# Reshaping a minibinder for a Streptomyces pentapeptide repeat protein

The target is a pentapeptide repeat-containing protein from Streptomyces, or possibly one domain of it. The site spans helices near its N-terminus and a run of loops further along the chain.

Target sequence: MTDRYVEAIKLLASDRTVERLGGIYALERIMRDSPKDHLTVVEVLASFIREHTLVATDEEEPLQSDHHPTEPVQAALTVLGRRPIAHEPFRIDLRGTDLRGADLKQARLDRVRLGSARLDGSDLTEARLEDAWLQETRLEGVWLDRAYLSAANLRAANLRGASLVDANLAQAKLIGTDLSTAHGCTTEQIQAAAVLDESTKLPAVE

The binder is a 69-residue design with two helices.

Starting sequence: KKKRKKKREKYEEKFDKIQRAFYKLLRLFADGGISTEEFFKLVKKYFKEEEKLEEEEEEEEEEEERERR

A model of the two together, with the target as the first chain:
């Protein structure tokens, strides 16, 4: 088993895309075959995503703000999002990562730490985000249709232009959250379900 | 509040420090600079530190929520 680890991590550390993809999928298989290795694989994949998605670097170089994850980063996100259910004594940490345009449909991201991350234009349709920490996260134009956001911490998050059709916001913390141009939910639905105050920017009456 | 923001920055700095150490560990392992046995010993240490810090932060969040009620 340790030889599989060595080979997978060497592939992941490569500069070549095809080798990185091979490493990511090898790590997924290790995680599924060996539950005792779950936490190590999860952290290796999270570390890879963090290393390759630094927000400040992307903002300094291109003028275009509309990015998609690289193929290896997207693969790592996909593998994390469909990982087996296991005990995770700490939150997966993706704070400050640039994940704009990511495909995260149906991803298991419950309890994940995404504070200050950029998720503009990403697809989180049916994602599980229960108890996720999303403070100050940029979520402009994101698809959150049918997403599970119960008890999520969205304090000061930017949800302008987000789609929230049938999203579950029960007990979500929306203090300071900008929902002013979000759609697919009414002010009444948000006020009935979520925790908010006068700093919360609510969508127009529908 | 300014006091709560400073507490959050404290925990962010501590997490960032632990995560940078994990990055260095990964690179060292990938380059062959430590044995597989050493790598997994240090991964265990990383998880213990991360778990402790997570528990401290969650306890403070829960206490702040109770105080707001």
């Amino acid at each position: 088993m340790t030889d599989r680890y060595v080979e997978a991590i060497k592939l992941l550390a490569s500069d070549r895309t095809v080798e990185r993809l091979g490493g990511i999928y090898a790590l997924e298989r290790i995680m599924r075959d060996s539950p005792k290795d779950h936490l190590t694989v999860v952290e290796v994949l999270a570390s890879f995503i963090r290393e390759h998605t630094l927000v400040a670097t992307d903002e300094e170089e291109p003028l275009q703000s509309d990015h998609h994850p690289t193929e290896p980063v997207q693969a790592a996100l996909t593998v994390l999002g469909r990982r087996p259910i296991a005990h995770e004594p700490f939150r997966i940490d993706l704070r400050g990562t640039d994940l704009r345009g990511a495909d995260l449909k149906q991803a298991r991201l419950d309890r994940v730490r995404l504070g200050s991350a950029r998720l503009d234009g990403s697809d989180l349709t049916e994602a599980r985000l229960e108890d996720a920490w999303l403070q100050e996260t940029r979520l402009e134009g994101v698809w959150l249709d049918r997403a599970y956001l119960s008890a999520a911490n969205l304090r000061a998050a930017n949800l302008r232009g987000a789609s929230l059709v049938d999203a579950n916001l029960a007990q979500a913390k929306l203090i300071g959250t900008d929902l002013s141009t979000a759609h697919g939910c009414t002010t009444e639905q948000i006020q009935a379900a979520a925790v908010l105050d006068e700093s919360t920017k609510l969508p127009a009456v529908e | 509040k300014k006091k709560r923001k400073k507490k959050r920055e404290k925990y962010e700095e501590k997490f960032d420090k632990i995560q940078r150490a994990f990055y260095k560990l990964l690179r060292l392992f990938a380059d062959g600079g430590i044995s597989t046995e050493e790598f997994f010993k240090l991964v265990k240490k990383y998880f213990k530190e991360e778990e402790k810090l997570e528990e401290e932060e969650e306890e403070e969040e829960e206490e702040e929520e109770r105080e707001r009620r």

Every structure and binding effect here is computed, and none is measured. Each variant makes swaps in the binder and is compared with the incumbent, the best design so far. That is initially the starting design, which the model cannot place on the target with confidence.

1. How does swapping arginine 8 to histidine and glutamate 54 to lysine affect the binder? The variant probably underperforms the starting design, which stays. One swap largely removes a positive charge and the other reverses a negative one, but neither design has a reliable pose to explain the result.

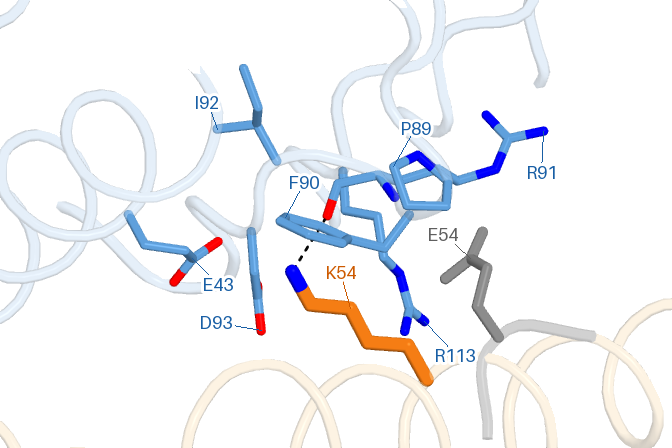
Glutamate 54 to lysine near target Phe90, Arg91 and Arg113, with the old side chain gray, the new one orange and target residues blue. The close-ups each come from a single predicted structure, whose polar contacts are dashed; the text counts only contacts that most of the models share.

2. What do glutamine 19 to tyrosine and phenylalanine 22 to histidine do to complex formation? It is predicted to be disfavoured, so both are dropped. These swaps in the first helix leave the placement uncertain, and there are no dependable contacts to interpret.

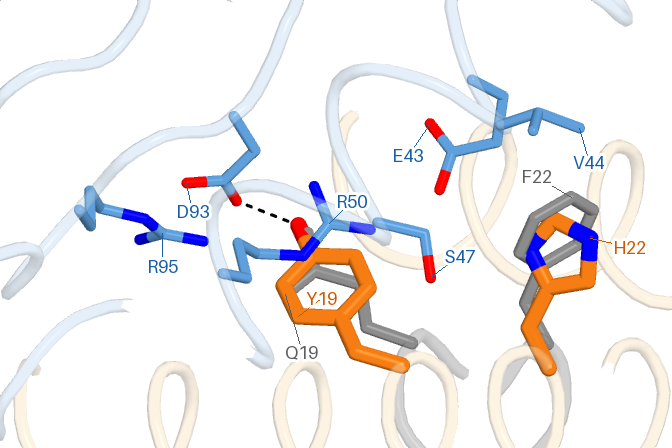
Glutamine 19 to tyrosine and phenylalanine 22 to histidine, with target Val44, Arg50 and Asp93.

3. Should we expect arginine 4 to tyrosine and glutamate 51 to tyrosine to boost binding? Yes, a boost is likely, and this variant becomes the incumbent. A defined pose appears, with binder Tyr51 against target Pro89, while Tyr4 finds no consistent partner. Aromatic rings sit well against proline, which may help, though the swaps are not tested separately.

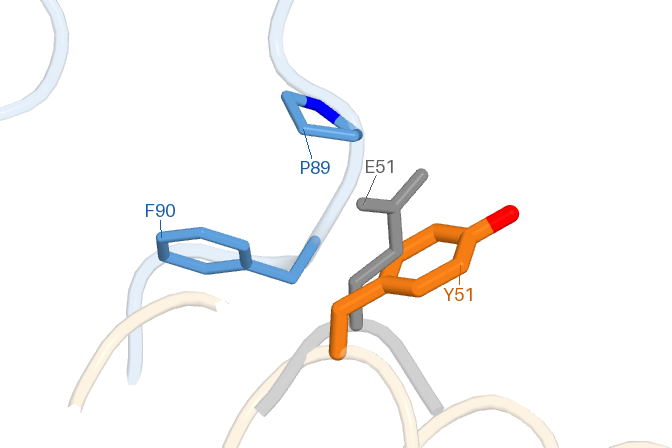
Glutamate 51 to tyrosine beside target Pro89 and Phe90.

4. How does the binder fare with glutamine 19 to leucine and phenylalanine 47 to methionine? It probably falls far below the incumbent, which stays. Before the swaps, binder Gln19 hydrogen-bonds to target Arg50 and Asp93, and binder Phe47 rests against target Leu39, Thr40, Glu43 and Phe90. Afterwards the pose is uncertain. Leucine cannot make those hydrogen bonds and methionine lacks the flat ring, so either could contribute.

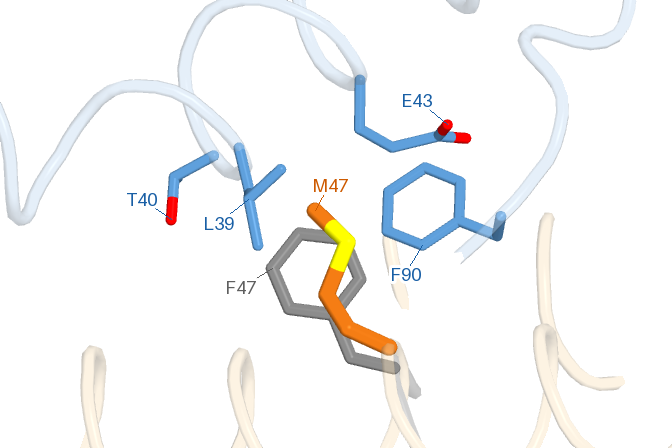
Phenylalanine 47 to methionine among target Leu39, Thr40, Glu43 and Phe90.

5. What happens to complex formation with tyrosine 23 to alanine and glutamate 50 to threonine? It is predicted to be strongly favoured, and both swaps carry forward. Binder position 23 still touches target Glu51, and position 50 still touches target Phe90. Binder Arg27 trades a hydrogen bond to the target's Ala13 backbone for a salt bridge with its Glu51. The smaller alanine may make room for that pairing, while threonine removes a charge beside a hydrophobic ring.

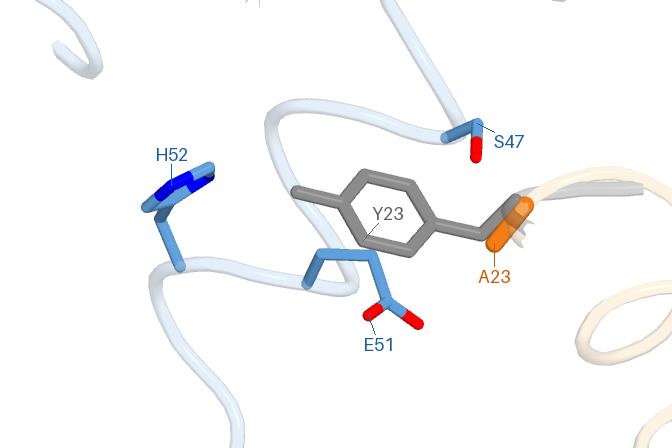
Tyrosine 23 to alanine near target Ser47, Glu51 and His52.

6. Should we expect a boost from phenylalanine 15 to aspartate, arginine 27 to serine, phenylalanine 47 to methionine and glutamate 54 to asparagine? No, expect a steep decline, so all are discarded. In the incumbent, binder Phe15 lies against target Arg95 and Arg113, Arg27 pairs with target Glu51, Phe47 meets the patch around target Leu39, and Glu54 touches target Phe90 and Arg91. The variant has no trustworthy pose, and no single swap can be blamed.

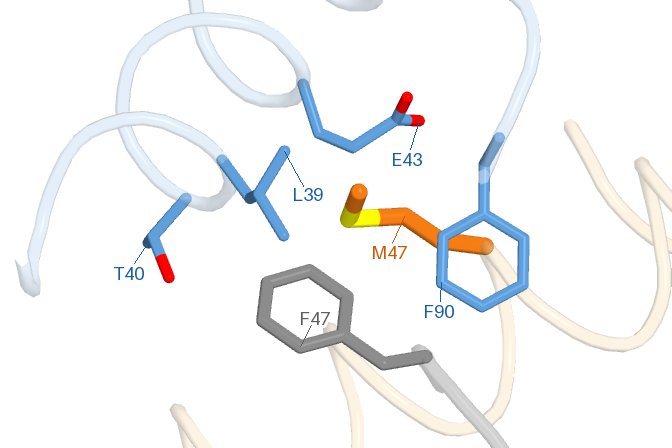
Phenylalanine 47 to methionine, with target Leu39, Thr40, Glu43 and Phe90.

7. What is the effect of lysine 5 to glutamine, glutamate 12 to aspartate, glutamine 19 to asparagine and glutamate 61 to glutamine? The variant probably outperforms the incumbent and replaces it. Binder Asp12 forms a salt bridge with target Arg95, which glutamate only grazed, and Gln61 gains contact with target Trp133. Binder Asn19 keeps the hydrogen bond to target Asp93 but not to Arg50, while position 5 still only brushes target Glu136. Binder Asp16 and Glu54 also gain salt bridges, to target Arg95 and Arg111 respectively, so better charge pairing is a plausible reason.

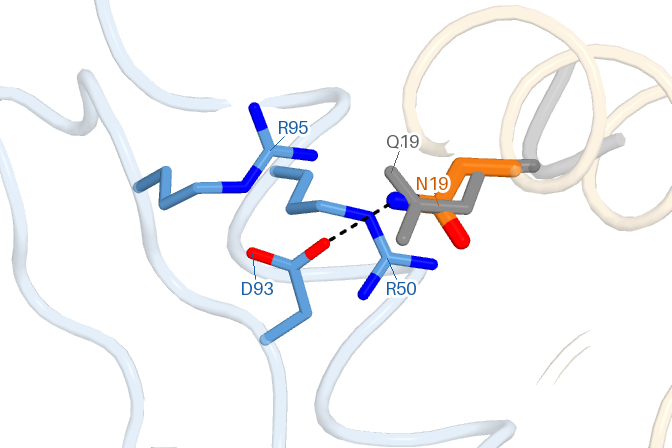
Glutamine 19 to asparagine beside target Arg50, Asp93 and Arg95.

8. How do glutamate 64 to phenylalanine and glutamate 65 to aspartate affect complex formation? They are predicted to leave it about the same, and neither is kept. Binder Phe64 gains contact with target Arg155, and Asp65 preserves the salt bridge to target Lys173. Binder Arg8 loses its hydrogen bond to target Ser116. A new contact need not bring a net gain.

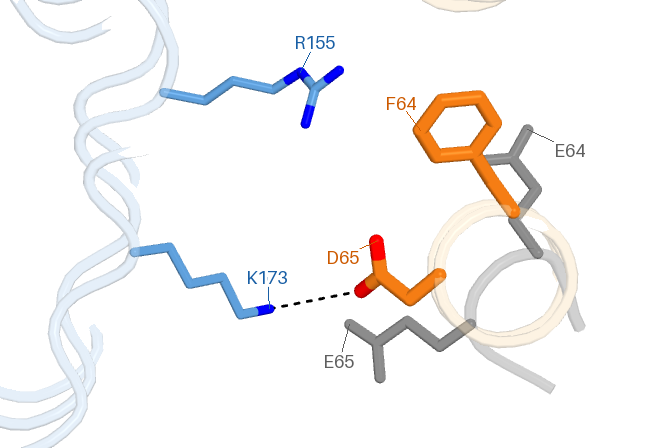
Glutamate 64 to phenylalanine and glutamate 65 to aspartate near target Arg155 and Lys173.

9. Should we expect leucine 26 to valine and phenylalanine 47 to asparagine to boost binding? No, expect little change, and the incumbent stays. Binder Val26 only skims target Val44, where leucine made firm contact, and Asn47 keeps just target Phe90 from the ring's former patch. Binder Tyr46 loses target Glu43, while Gln5 gains a hydrogen bond to target Glu136. The contacts do not explain this tolerance well, but Phe47 appears replaceable here.

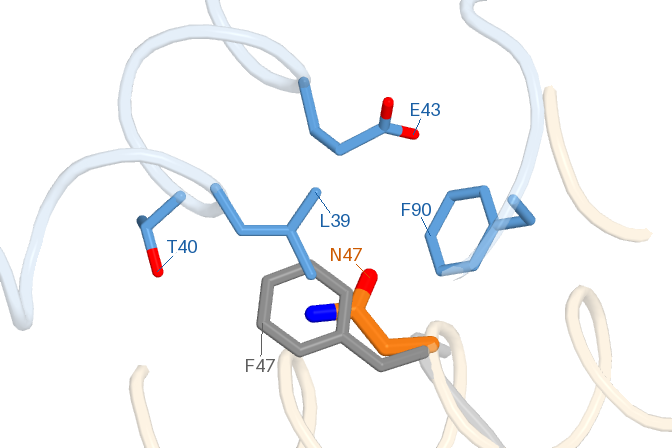
Phenylalanine 47 to asparagine near target Leu39, Thr40, Glu43 and Phe90.

10. How does the binder do with threonine 36 to leucine and arginine 68 to leucine? It probably matches the incumbent, so neither swap is adopted. Binder position 36 shifts from target Thr2 to Asp3, position 68 gives up a glancing contact with target Ile175, and binder Arg8 again loses its bond to target Ser116. These peripheral contacts seem to matter little.

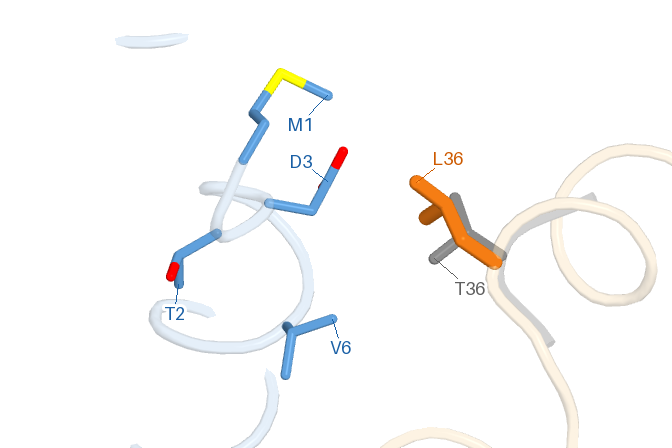
Threonine 36 to leucine beside target Thr2, Asp3 and Val6.

11. What do aspartate 16 to lysine, asparagine 19 to glutamine, leucine 26 to proline and alanine 30 to lysine mean for the complex? Its formation is predicted to be disfavoured, and the incumbent holds. Binder Lys16 loses aspartate's salt bridge to target Arg95, Pro26 loses target Val44, and Lys30 leaves target Ile9 while staying beside Lys10. Binder Gln19 keeps asparagine's partners. Added positive charge near basic residues and a proline within a helix are both plausible costs.

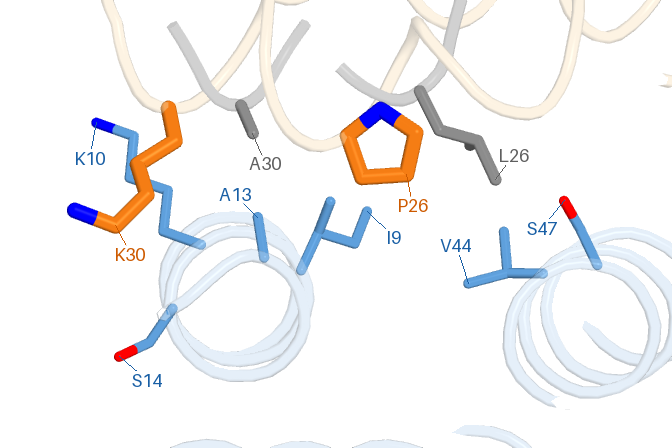
Leucine 26 to proline and alanine 30 to lysine near target Ile9, Lys10, Ala13 and Val44.

12. Should we expect a boost from phenylalanine 22 to isoleucine, arginine 27 to lysine, phenylalanine 40 to methionine and threonine 50 to glutamate? No, expect a decline, and none carries forward. Binder Ile22 keeps target Glu43 but loses Val44 and Ser47, and Lys27 drops the salt bridge to target Glu51. Binder Met40 retains target Tyr5 and adds Thr40. Binder Glu50 brings negative charge close to target Glu43, and that repulsion may compound the lost contacts.

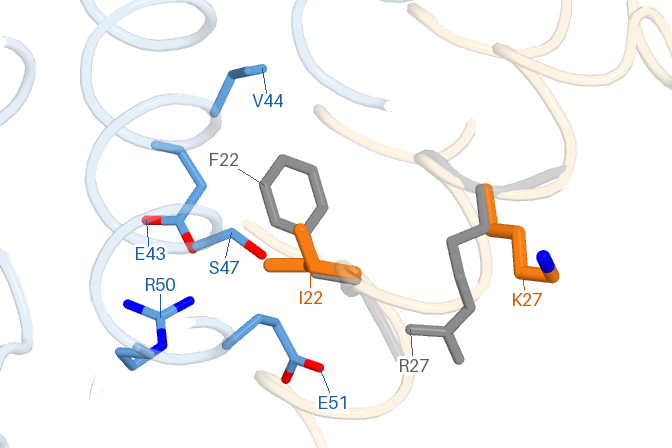
Phenylalanine 22 to isoleucine and arginine 27 to lysine, with target Glu43, Val44, Ser47 and Glu51.

13. How does swapping glutamate 57 to aspartate and glutamate 58 to aspartate affect the binder? It probably underperforms the incumbent by a wide margin, so the glutamates stay. Binder Asp57 still pairs with target Arg113, but Asp58 loses its salt bridge to target Arg91, and both pull away from target Trp133. Binder Arg8 also loses target Ser116 and Glu136. With charge unchanged, shorter reach is a likely cause, perhaps along with aspartate's weaker preference for helices.

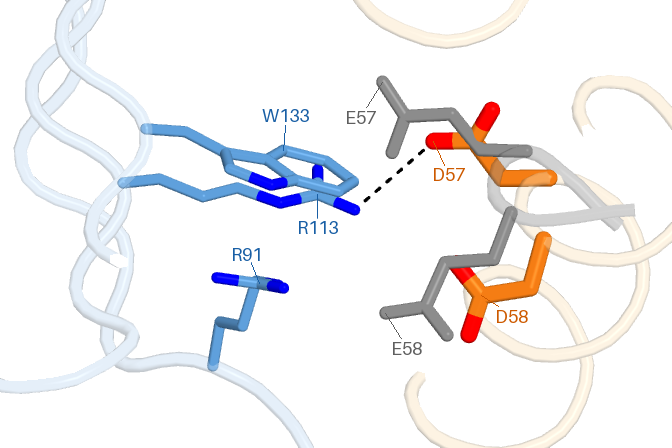
Glutamates 57 and 58 to aspartate beside target Arg91, Arg113 and Trp133.

14. What do threonine 36 to leucine and glutamate 65 to aspartate do to complex formation? They are predicted to leave it essentially unaffected, and the incumbent remains. Binder position 36 keeps its contact with target Thr2, and position 65 its salt bridge with target Lys173. Either acid seems able to reach this flexible lysine.

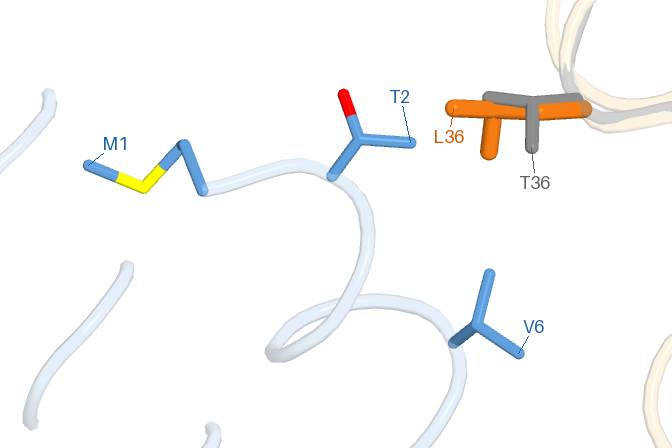
Threonine 36 to leucine near target Met1, Thr2 and Val6.

15. Should we expect asparagine 19 to serine and glutamate 54 to tryptophan to boost binding? No, expect a sharp decline, so both are rejected. Binder Ser19 only grazes target Arg50 and Asp93, losing asparagine's hydrogen bond. Binder Trp54 lies against target Pro89, Phe90, Arg91 and Arg111, but forfeits glutamate's salt bridges to Arg111 and Arg113 and its hydrogen bond to the Arg91 backbone. Bulk apparently does not make up for the lost polar contacts.

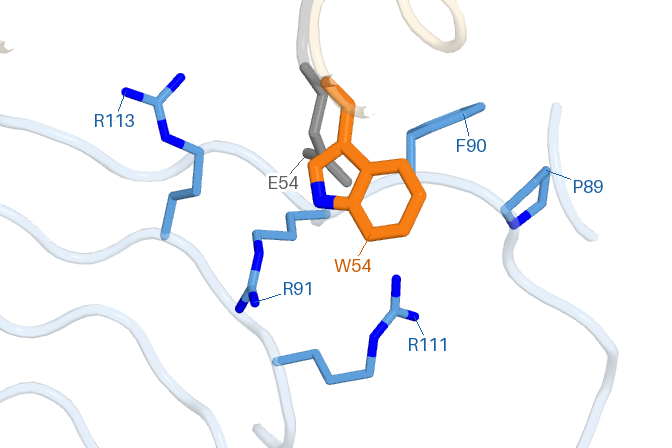
Glutamate 54 to tryptophan among target Pro89, Phe90, Arg91, Arg111 and Arg113.

16. How does the binder fare with tyrosine 4 to isoleucine, aspartate 16 to alanine, tyrosine 46 to tryptophan and arginine 68 to valine? It probably underperforms the incumbent, which is retained. Binder Ile4 loses target Arg155, and Ala16 cannot form the salt bridge with target Arg95. Binder Trp46 still touches target Glu43 but lacks tyrosine's hydrogen bond, while position 68 remains marginal. The lost salt bridge is one suspect among several.

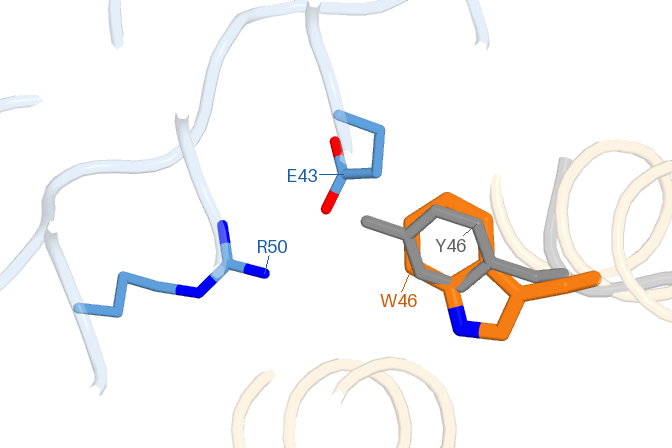
Tyrosine 46 to tryptophan beside target Glu43 and Arg50.

The best design overall is variant 7, which also carries the swaps from variants 3 and 5. It is predicted to bind far better than the start, with a confidently modelled interface.

Final sequence: KKKYQKKREKYDEKFDKINRAFAKLLRLFADGGISTEEFFKLVKKYFKETYKLEEEEEEEQEEEERERR

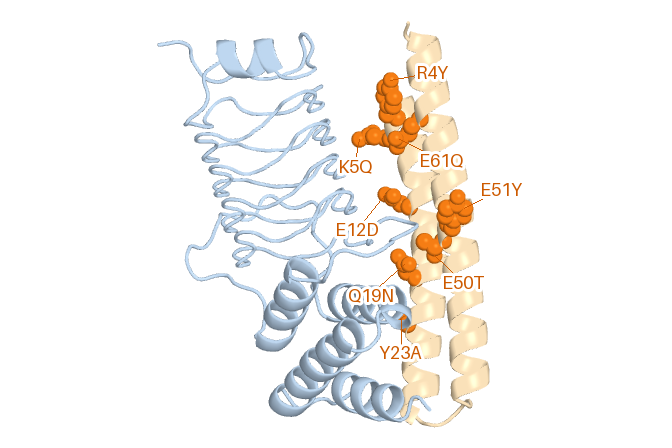
The final complex, with the target pale blue, the binder pale orange and side chains that differ from the start as orange spheres.

So what does this target want? Because swaps always come in groups, the lessons for single positions are inferences. The predictions favor acids facing the target's arginine-rich loops: binder Asp12 and Asp16 for Arg95, and Glu54, Glu57 and Glu58 for Arg91, Arg111 and Arg113. The longer glutamates at 57 and 58 also reach target Trp133. Among other polar pairings, they favor binder Asn19 bonding to target Asp93 and binder Arg27 pairing with target Glu51, with a small alanine at 23.

Against the target's helices, the preferred design uses the hydrophobic Phe22, Leu26, Phe29, Ala30, Phe39 and Phe40. It sets uncharged Thr50 and aromatic Tyr51 against target Phe90 and Pro89. Binder positions 36, 64, 65 and 68 look tolerant, and even Phe47 can give way to asparagine alongside Val26.

The predictions argue against removing the acids at binder positions 16 and 54, shortening 57 and 58 together, weakening the hydrogen bonding at 19, restoring a negative charge at 50, or putting proline in the first helix.